# Mutations in a minibinder directed at a P-loop hydrolase

The target is a P-loop containing nucleoside triphosphate hydrolase protein from leotiomyceta.

Target sequence: MDSQTITILFVGDERCGKSTLLSRISRGRHNLKGRDSITLLRDLDQPFIFDIRARRGDYRLEFYDTSSPESWRLLRPDLVILCYDISQRLSLINLQRVWNKEVRTAGVTGDNTPVLMLGLKRDLRSENDPNGTIYPQEAYRMAQEMRLDKYMECSAVTGELLEEVFDDICTTALKTTTSEGGQSEGGCTIM

Starting binder sequence: GFNGPYSLAEYFDMFEKELEKHPEQAKIFERQLNKNIRYAKTEEERARFRALLEKFGLKRLDVR

Every structure and binding outcome here is a prediction from a modelled interface, not a measurement.

## Helix 2 and the chain termini

Design 1 changes F to I at position 2, in the binder's N-terminal loop, and I to M at position 28, in helix 2. This does essentially nothing to predicted binding. Both positions stay hydrophobic, and neither binder can be placed reliably on the target, so no contacts can be compared. The starting binder remains the incumbent, the best design so far.

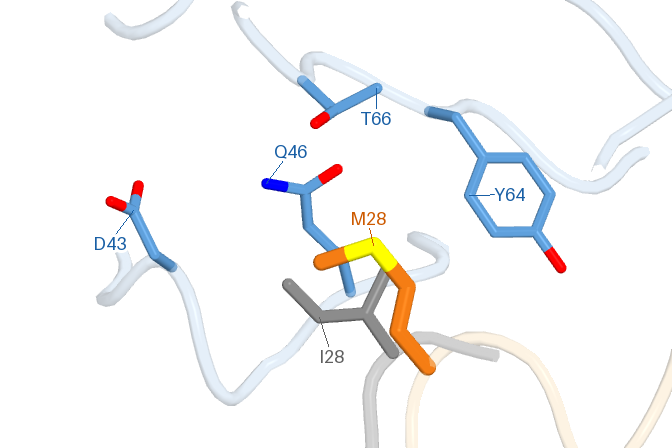
I to M at binder position 28 near target Q46 and Y64, with the old side chain gray, the new one orange and target residues blue. These views use one predicted model apiece and draw its polar contacts as dashes; a bond that most other predictions lack is treated as absent in the text.

Design 2 changes E to Y at position 24, in helix 2, and R to K at position 64, the C-terminus. Against the incumbent, its predicted binding is judged worse. The mutations remove a negative charge and exchange one basic group for another, but with both poses uncertain, the cause is unknown. Neither is kept.

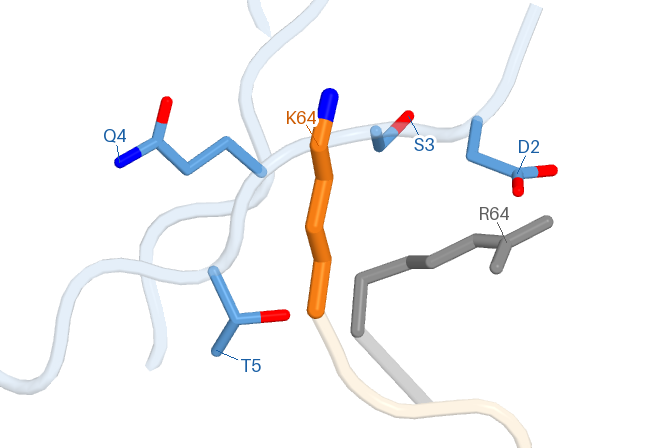
R to K at binder position 64, with target D2, S3, Q4 and T5.

Design 3 changes F to T at position 29, in helix 2. The predicted outlook for binding is negative, and F29 stays. There is still no dependable pose to inspect. Threonine is smaller, more polar and poorly suited to helices, so it may cost hydrophobic surface or helix stability.

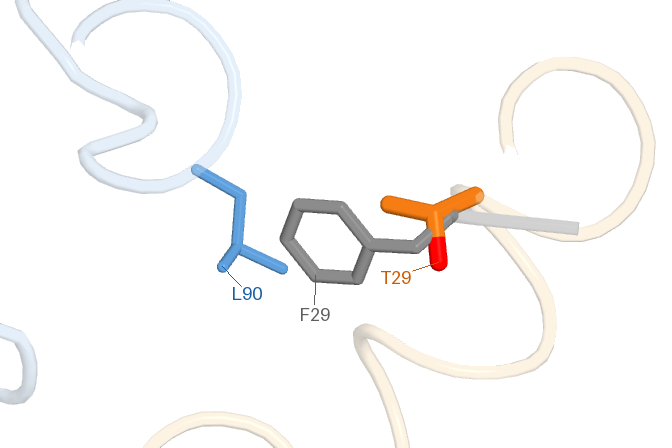
F to T at binder position 29, with target L90 and the old binder laid onto the new pose.

Design 4 changes F to D at loop position 2 and, in helix 2, F to L at position 29 and R to Y at position 31. It is predicted to rank below the incumbent, which stands. Its placement is also unresolved. Losing two aromatic rings may outweigh gaining one, but the effects cannot be separated.

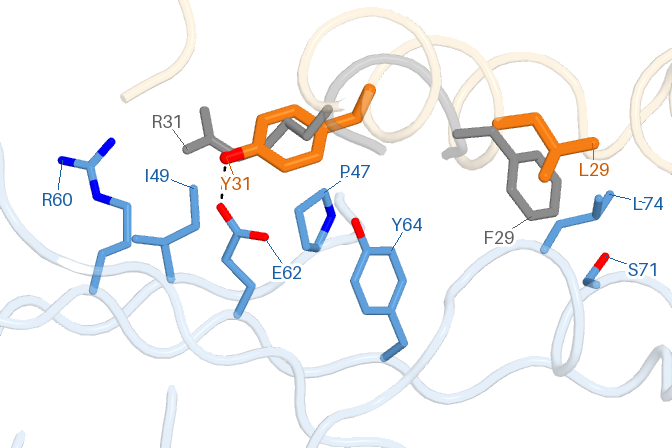
R to Y at binder position 31 and F to L at position 29, with target E62, Y64, S71 and L74.

## The middle of helix 1

Design 5 changes M to Y at position 14, in helix 1. With this mutation included, the binder is expected to outbind the incumbent by a wide margin, and it takes over. The model now settles on a pose, with binder Y14 against target R73. A flat ring suits arginine's long chain and planar charged group, and plausibly gives an anchor that flexible methionine does not.

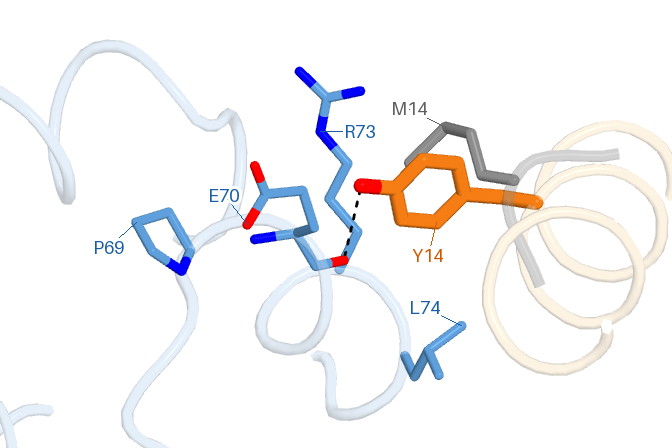
M to Y at binder position 14, with target P69, E70, R73 and L74.

Design 6 changes Y to M at position 14, I to V at position 28 and, in helix 3, R to L at position 50. The modelled interaction is severely undermined, and the incumbent stays. In the incumbent, binder I28 rests against target L44, Q46 and Y64, while binder R50 makes no lasting contact. The variant has no reliable pose. Removing the tyrosine could explain this, although the shorter valine may contribute.

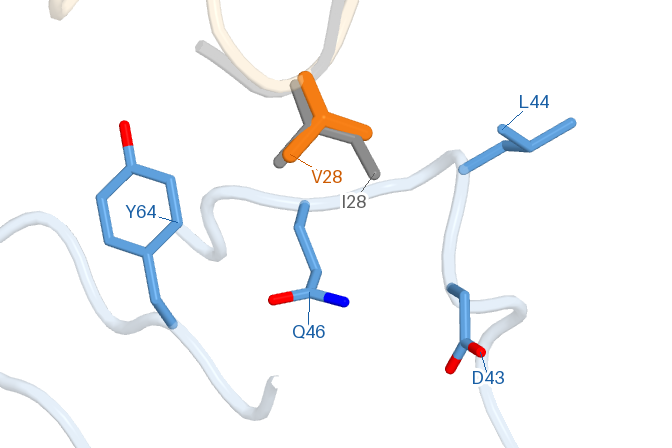
I to V at binder position 28, with target L44, Q46 and Y64.

Design 7 changes Y to H at position 14 and I to A at position 28. The effect is a sharp reduction in predicted binding, and both are dropped. The pose again becomes uncertain. Histidine offers target R73 a smaller, more polar ring, and alanine removes most of the side chain that meets target L44, Q46 and Y64. Either could be responsible.

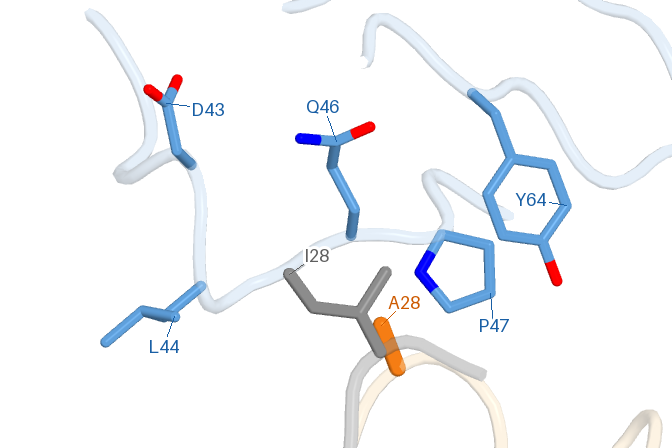
I to A at binder position 28, with target L44, Q46 and Y64 and the variant laid onto the earlier pose.

## Helices 1 and 2 and the adjoining loop

Design 8 changes Y to I at loop position 6 and F to S at position 29. Its computed binding is judged far worse than the incumbent's, and it is discarded. Beforehand, binder Y6 lies against target R73 and R76 and hydrogen bonds to both, while binder F29 covers target T66, S71, L74 and L75. Afterwards, no pose is dependable. Serine seems ill suited to that leucine-rich patch, though its effect is not isolated.

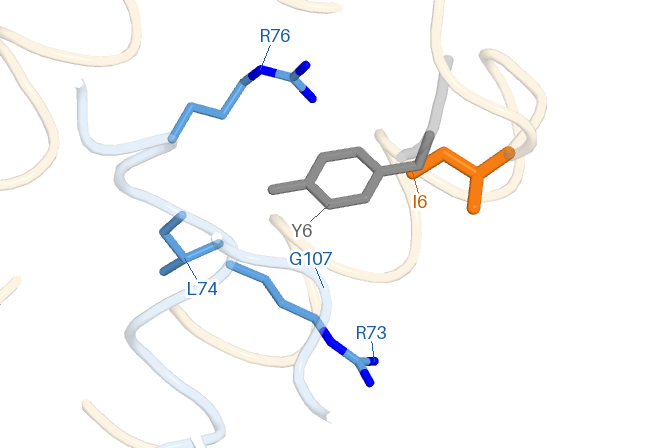
Y to I at binder position 6, with target R73, L74 and R76 and the variant laid onto the earlier pose.

Design 9 changes N to E at loop position 3 and Q to N at position 32, in helix 2. The predicted binding outlook is strongly negative, so the incumbent holds. There, the backbone of binder N3 hydrogen bonds to target R76, and binder Q32 hydrogen bonds to target T7 and touches L75. The variant cannot be placed with confidence. Asparagine may be too short to reach target T7, or the added charge may disturb the loop.

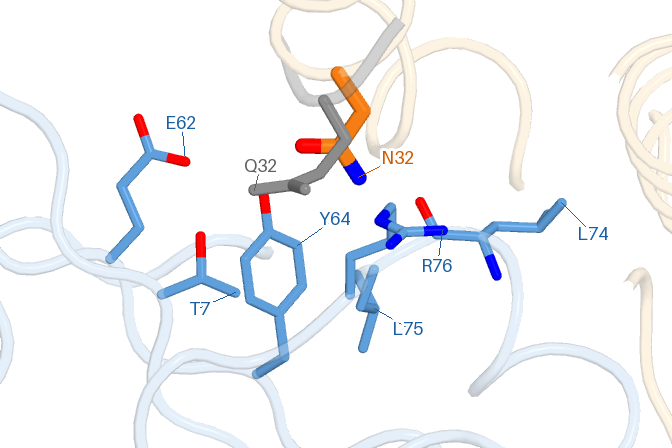
Q to N at binder position 32, with target T7, Y64 and L75 and the variant laid onto the earlier pose.

Design 10 changes E to Y at position 18, in helix 1, and R to S at position 31. It is predicted to rank above the incumbent and replaces it. Binder E18 touches only target E70, another acid, whereas Y18 spreads across target E70, S71 and L74. Binder R31 forms a salt bridge with target E62 but sits near target R60, whereas S31 hydrogen bonds to E62 without carrying a charge. Both mutations may therefore relieve repulsion, though their shares are unknown.

Nearby, binder Q32 moves its hydrogen bond to the backbone of target R76, binder K35 takes over at target T7, and binder R64 releases target D2.

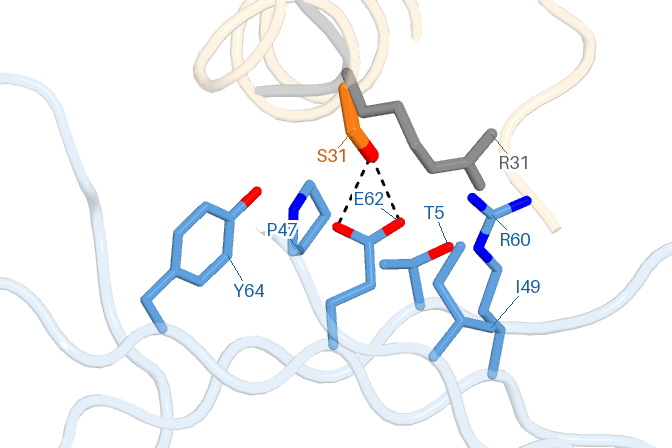
R to S at binder position 31, with target R60, E62 and Y64.

Design 11 changes F to L at position 2 and P to G at position 5, both in the loop. With these, the binder is expected to track the incumbent closely, and neither is adopted. Binder L2 only grazes target R76, where F2 sits against it, and G5 loses the proline's contact with target G107. These packing contacts appear to contribute little here.

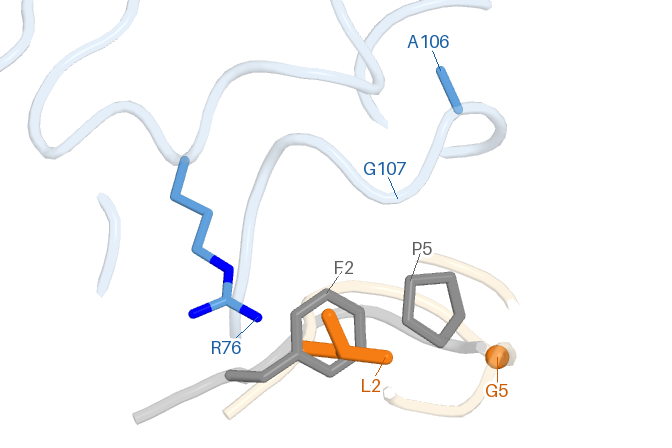
P to G at binder position 5 and F to L at position 2, with target R76, A106 and G107.

Design 12 changes E to A at position 10, in helix 1. The modelled interaction is essentially undisturbed, and the incumbent remains. Neither side chain engages the target consistently, which probably explains the tolerance. Binder K35 stops packing against target T5, at no evident cost.

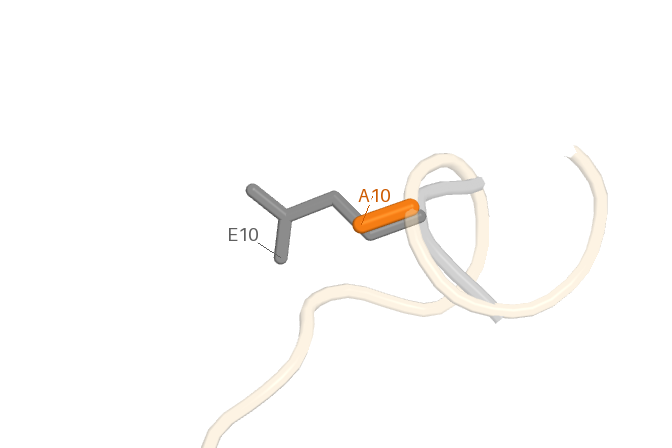
E to A at binder position 10, with no target residue close enough to draw.

Design 13 changes F to Y at position 15 and Y to R at position 18, both in helix 1. These greatly reduce predicted binding and are not kept. Binder Y15 preserves the contact with target L74 and adds a hydrogen bond to its backbone, while binder R18 trades the tyrosine's broad packing for a hydrogen bond to target S71. The pose shifts: binder Y11 loses its hydrogen bond to target L74, binder L19 leaves that leucine, and binder Y14 no longer packs against target E70. The new hydrogen bonds apparently cannot repay the disrupted fit.

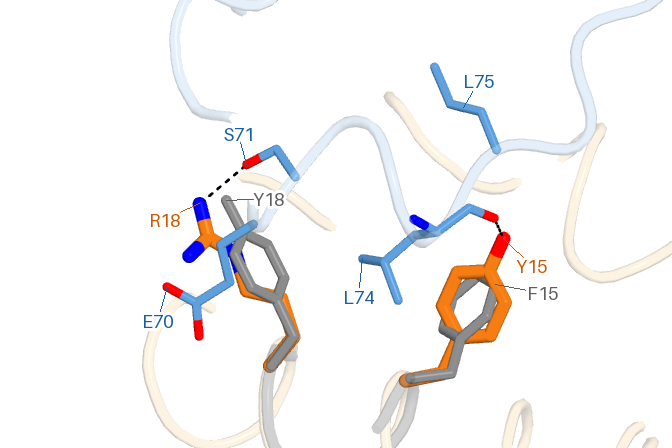
Y to R at binder position 18 and F to Y at position 15, with target E70, S71, L74 and L75.

## The terminal loops

Design 14 changes P to N at position 5, A to E at position 47 in helix 3, and R to Y at position 60 in the C-terminal loop. Its predicted binding is judged better, and it becomes the incumbent. Binder N5 keeps the proline's contact with target G107 and adds hydrogen bonds to the backbones of target G107 and T109. An amide suits exposed loop backbone, and binder positions 47 and 60 have no persistent contact before or after, so N5 is the likeliest contributor, though unproven.

Among other adjustments, the backbone of binder F2 gains a hydrogen bond to target R76, binder Y11 moves its packing from target R76 to R73, and binder K35 loses its bond to target T7.

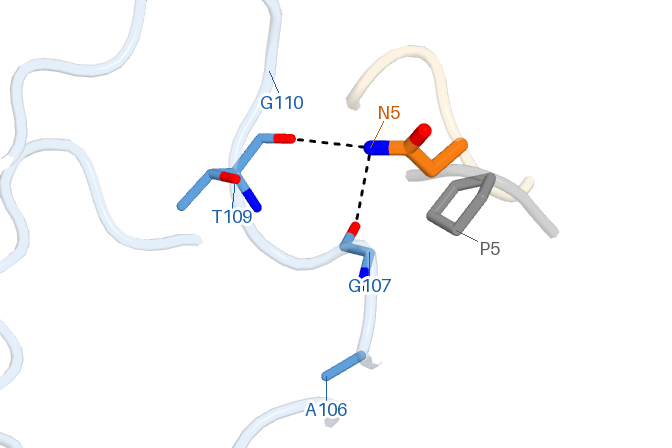
P to N at binder position 5, with target A106, G107, T109 and G110.

Design 15 changes N to E at position 3 and Y to F at position 6. The computed outlook for binding is markedly negative, and the incumbent stands. Binder F6 still lies against target R73, but E3 loses the asparagine's faint contacts with target R76, G107, V108 and G110. The hydrogen bonds from binder F2 and N5 disappear too, suggesting that the mutations act by unsettling their loop neighbours.

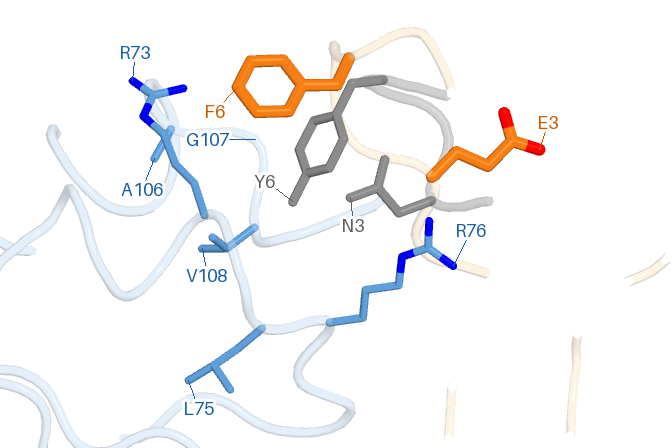
Y to F at binder position 6 and N to E at position 3, with target R73, R76, G107 and V108.

Design 16 changes F to Y at position 2, L to I at position 19 in helix 1, and V to I at position 63 near the C-terminus. It is predicted to rank far below the incumbent and is discarded. Binder I19 still meets target L74, but Y2 only brushes target R76, losing the backbone hydrogen bond, and I63 leaves target T5 for a marginal contact with target M1. Binder N5 again loses its hydrogen bonds, so poorer seating of both ends may explain the decline. The bond from binder K35 to target T7 returns, as in design 15, without compensating.

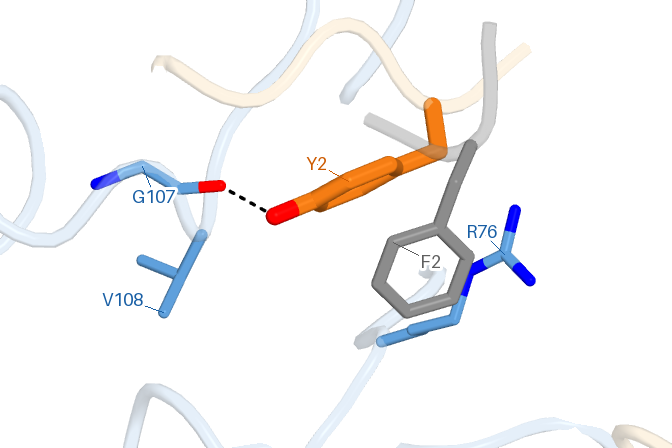
F to Y at binder position 2, with target R76, G107 and V108 and the old binder laid onto the new pose.

## The whole interface

Design 14 is the best overall, with a confidently modelled interface and far better predicted binding than the start. It carries the new residues N5, Y14, Y18, S31, E47 and Y60.

Final binder sequence: GFNGNYSLAEYFDYFEKYLEKHPEQAKIFESQLNKNIRYAKTEEERERFRALLEKFGLKYLDVR

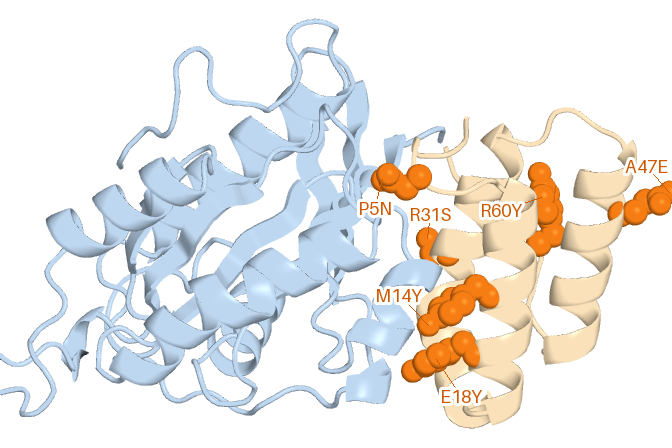
The final complex, with the target pale blue, the binder pale orange and side chains that differ from the start as orange spheres.

The predictions favor an aromatic and hydrophobic face on helix 1, with binder Y11, Y14, F15, Y18 and L19 covering target E70, S71, R73 and L74. Tyrosine at position 14 has the clearest support, as the only gain traced to a single mutation. On helix 2, they favor bulky hydrophobic I28 against target L44 and Y64, and F29 against target L74 and L75. Polar residues border this core: binder S31 meets target E62, Q32 reaches target T7 and R76, K35 pairs with target D78, and Y39 hydrogen bonds to target R76.

At the ends, the models favor an amide at binder position 5 for the backbones of target G107 and T109, with binder F2, N3 and Y6 preserved around it, and binder V63 and R64 along the target's N-terminal segment. They point away from shrinking the core side chains, placing like charges near target E70 or R60, putting glutamate at binder position 3, and trading broad packing for isolated hydrogen bonds, although most of these cautions rest on mutations made in combination.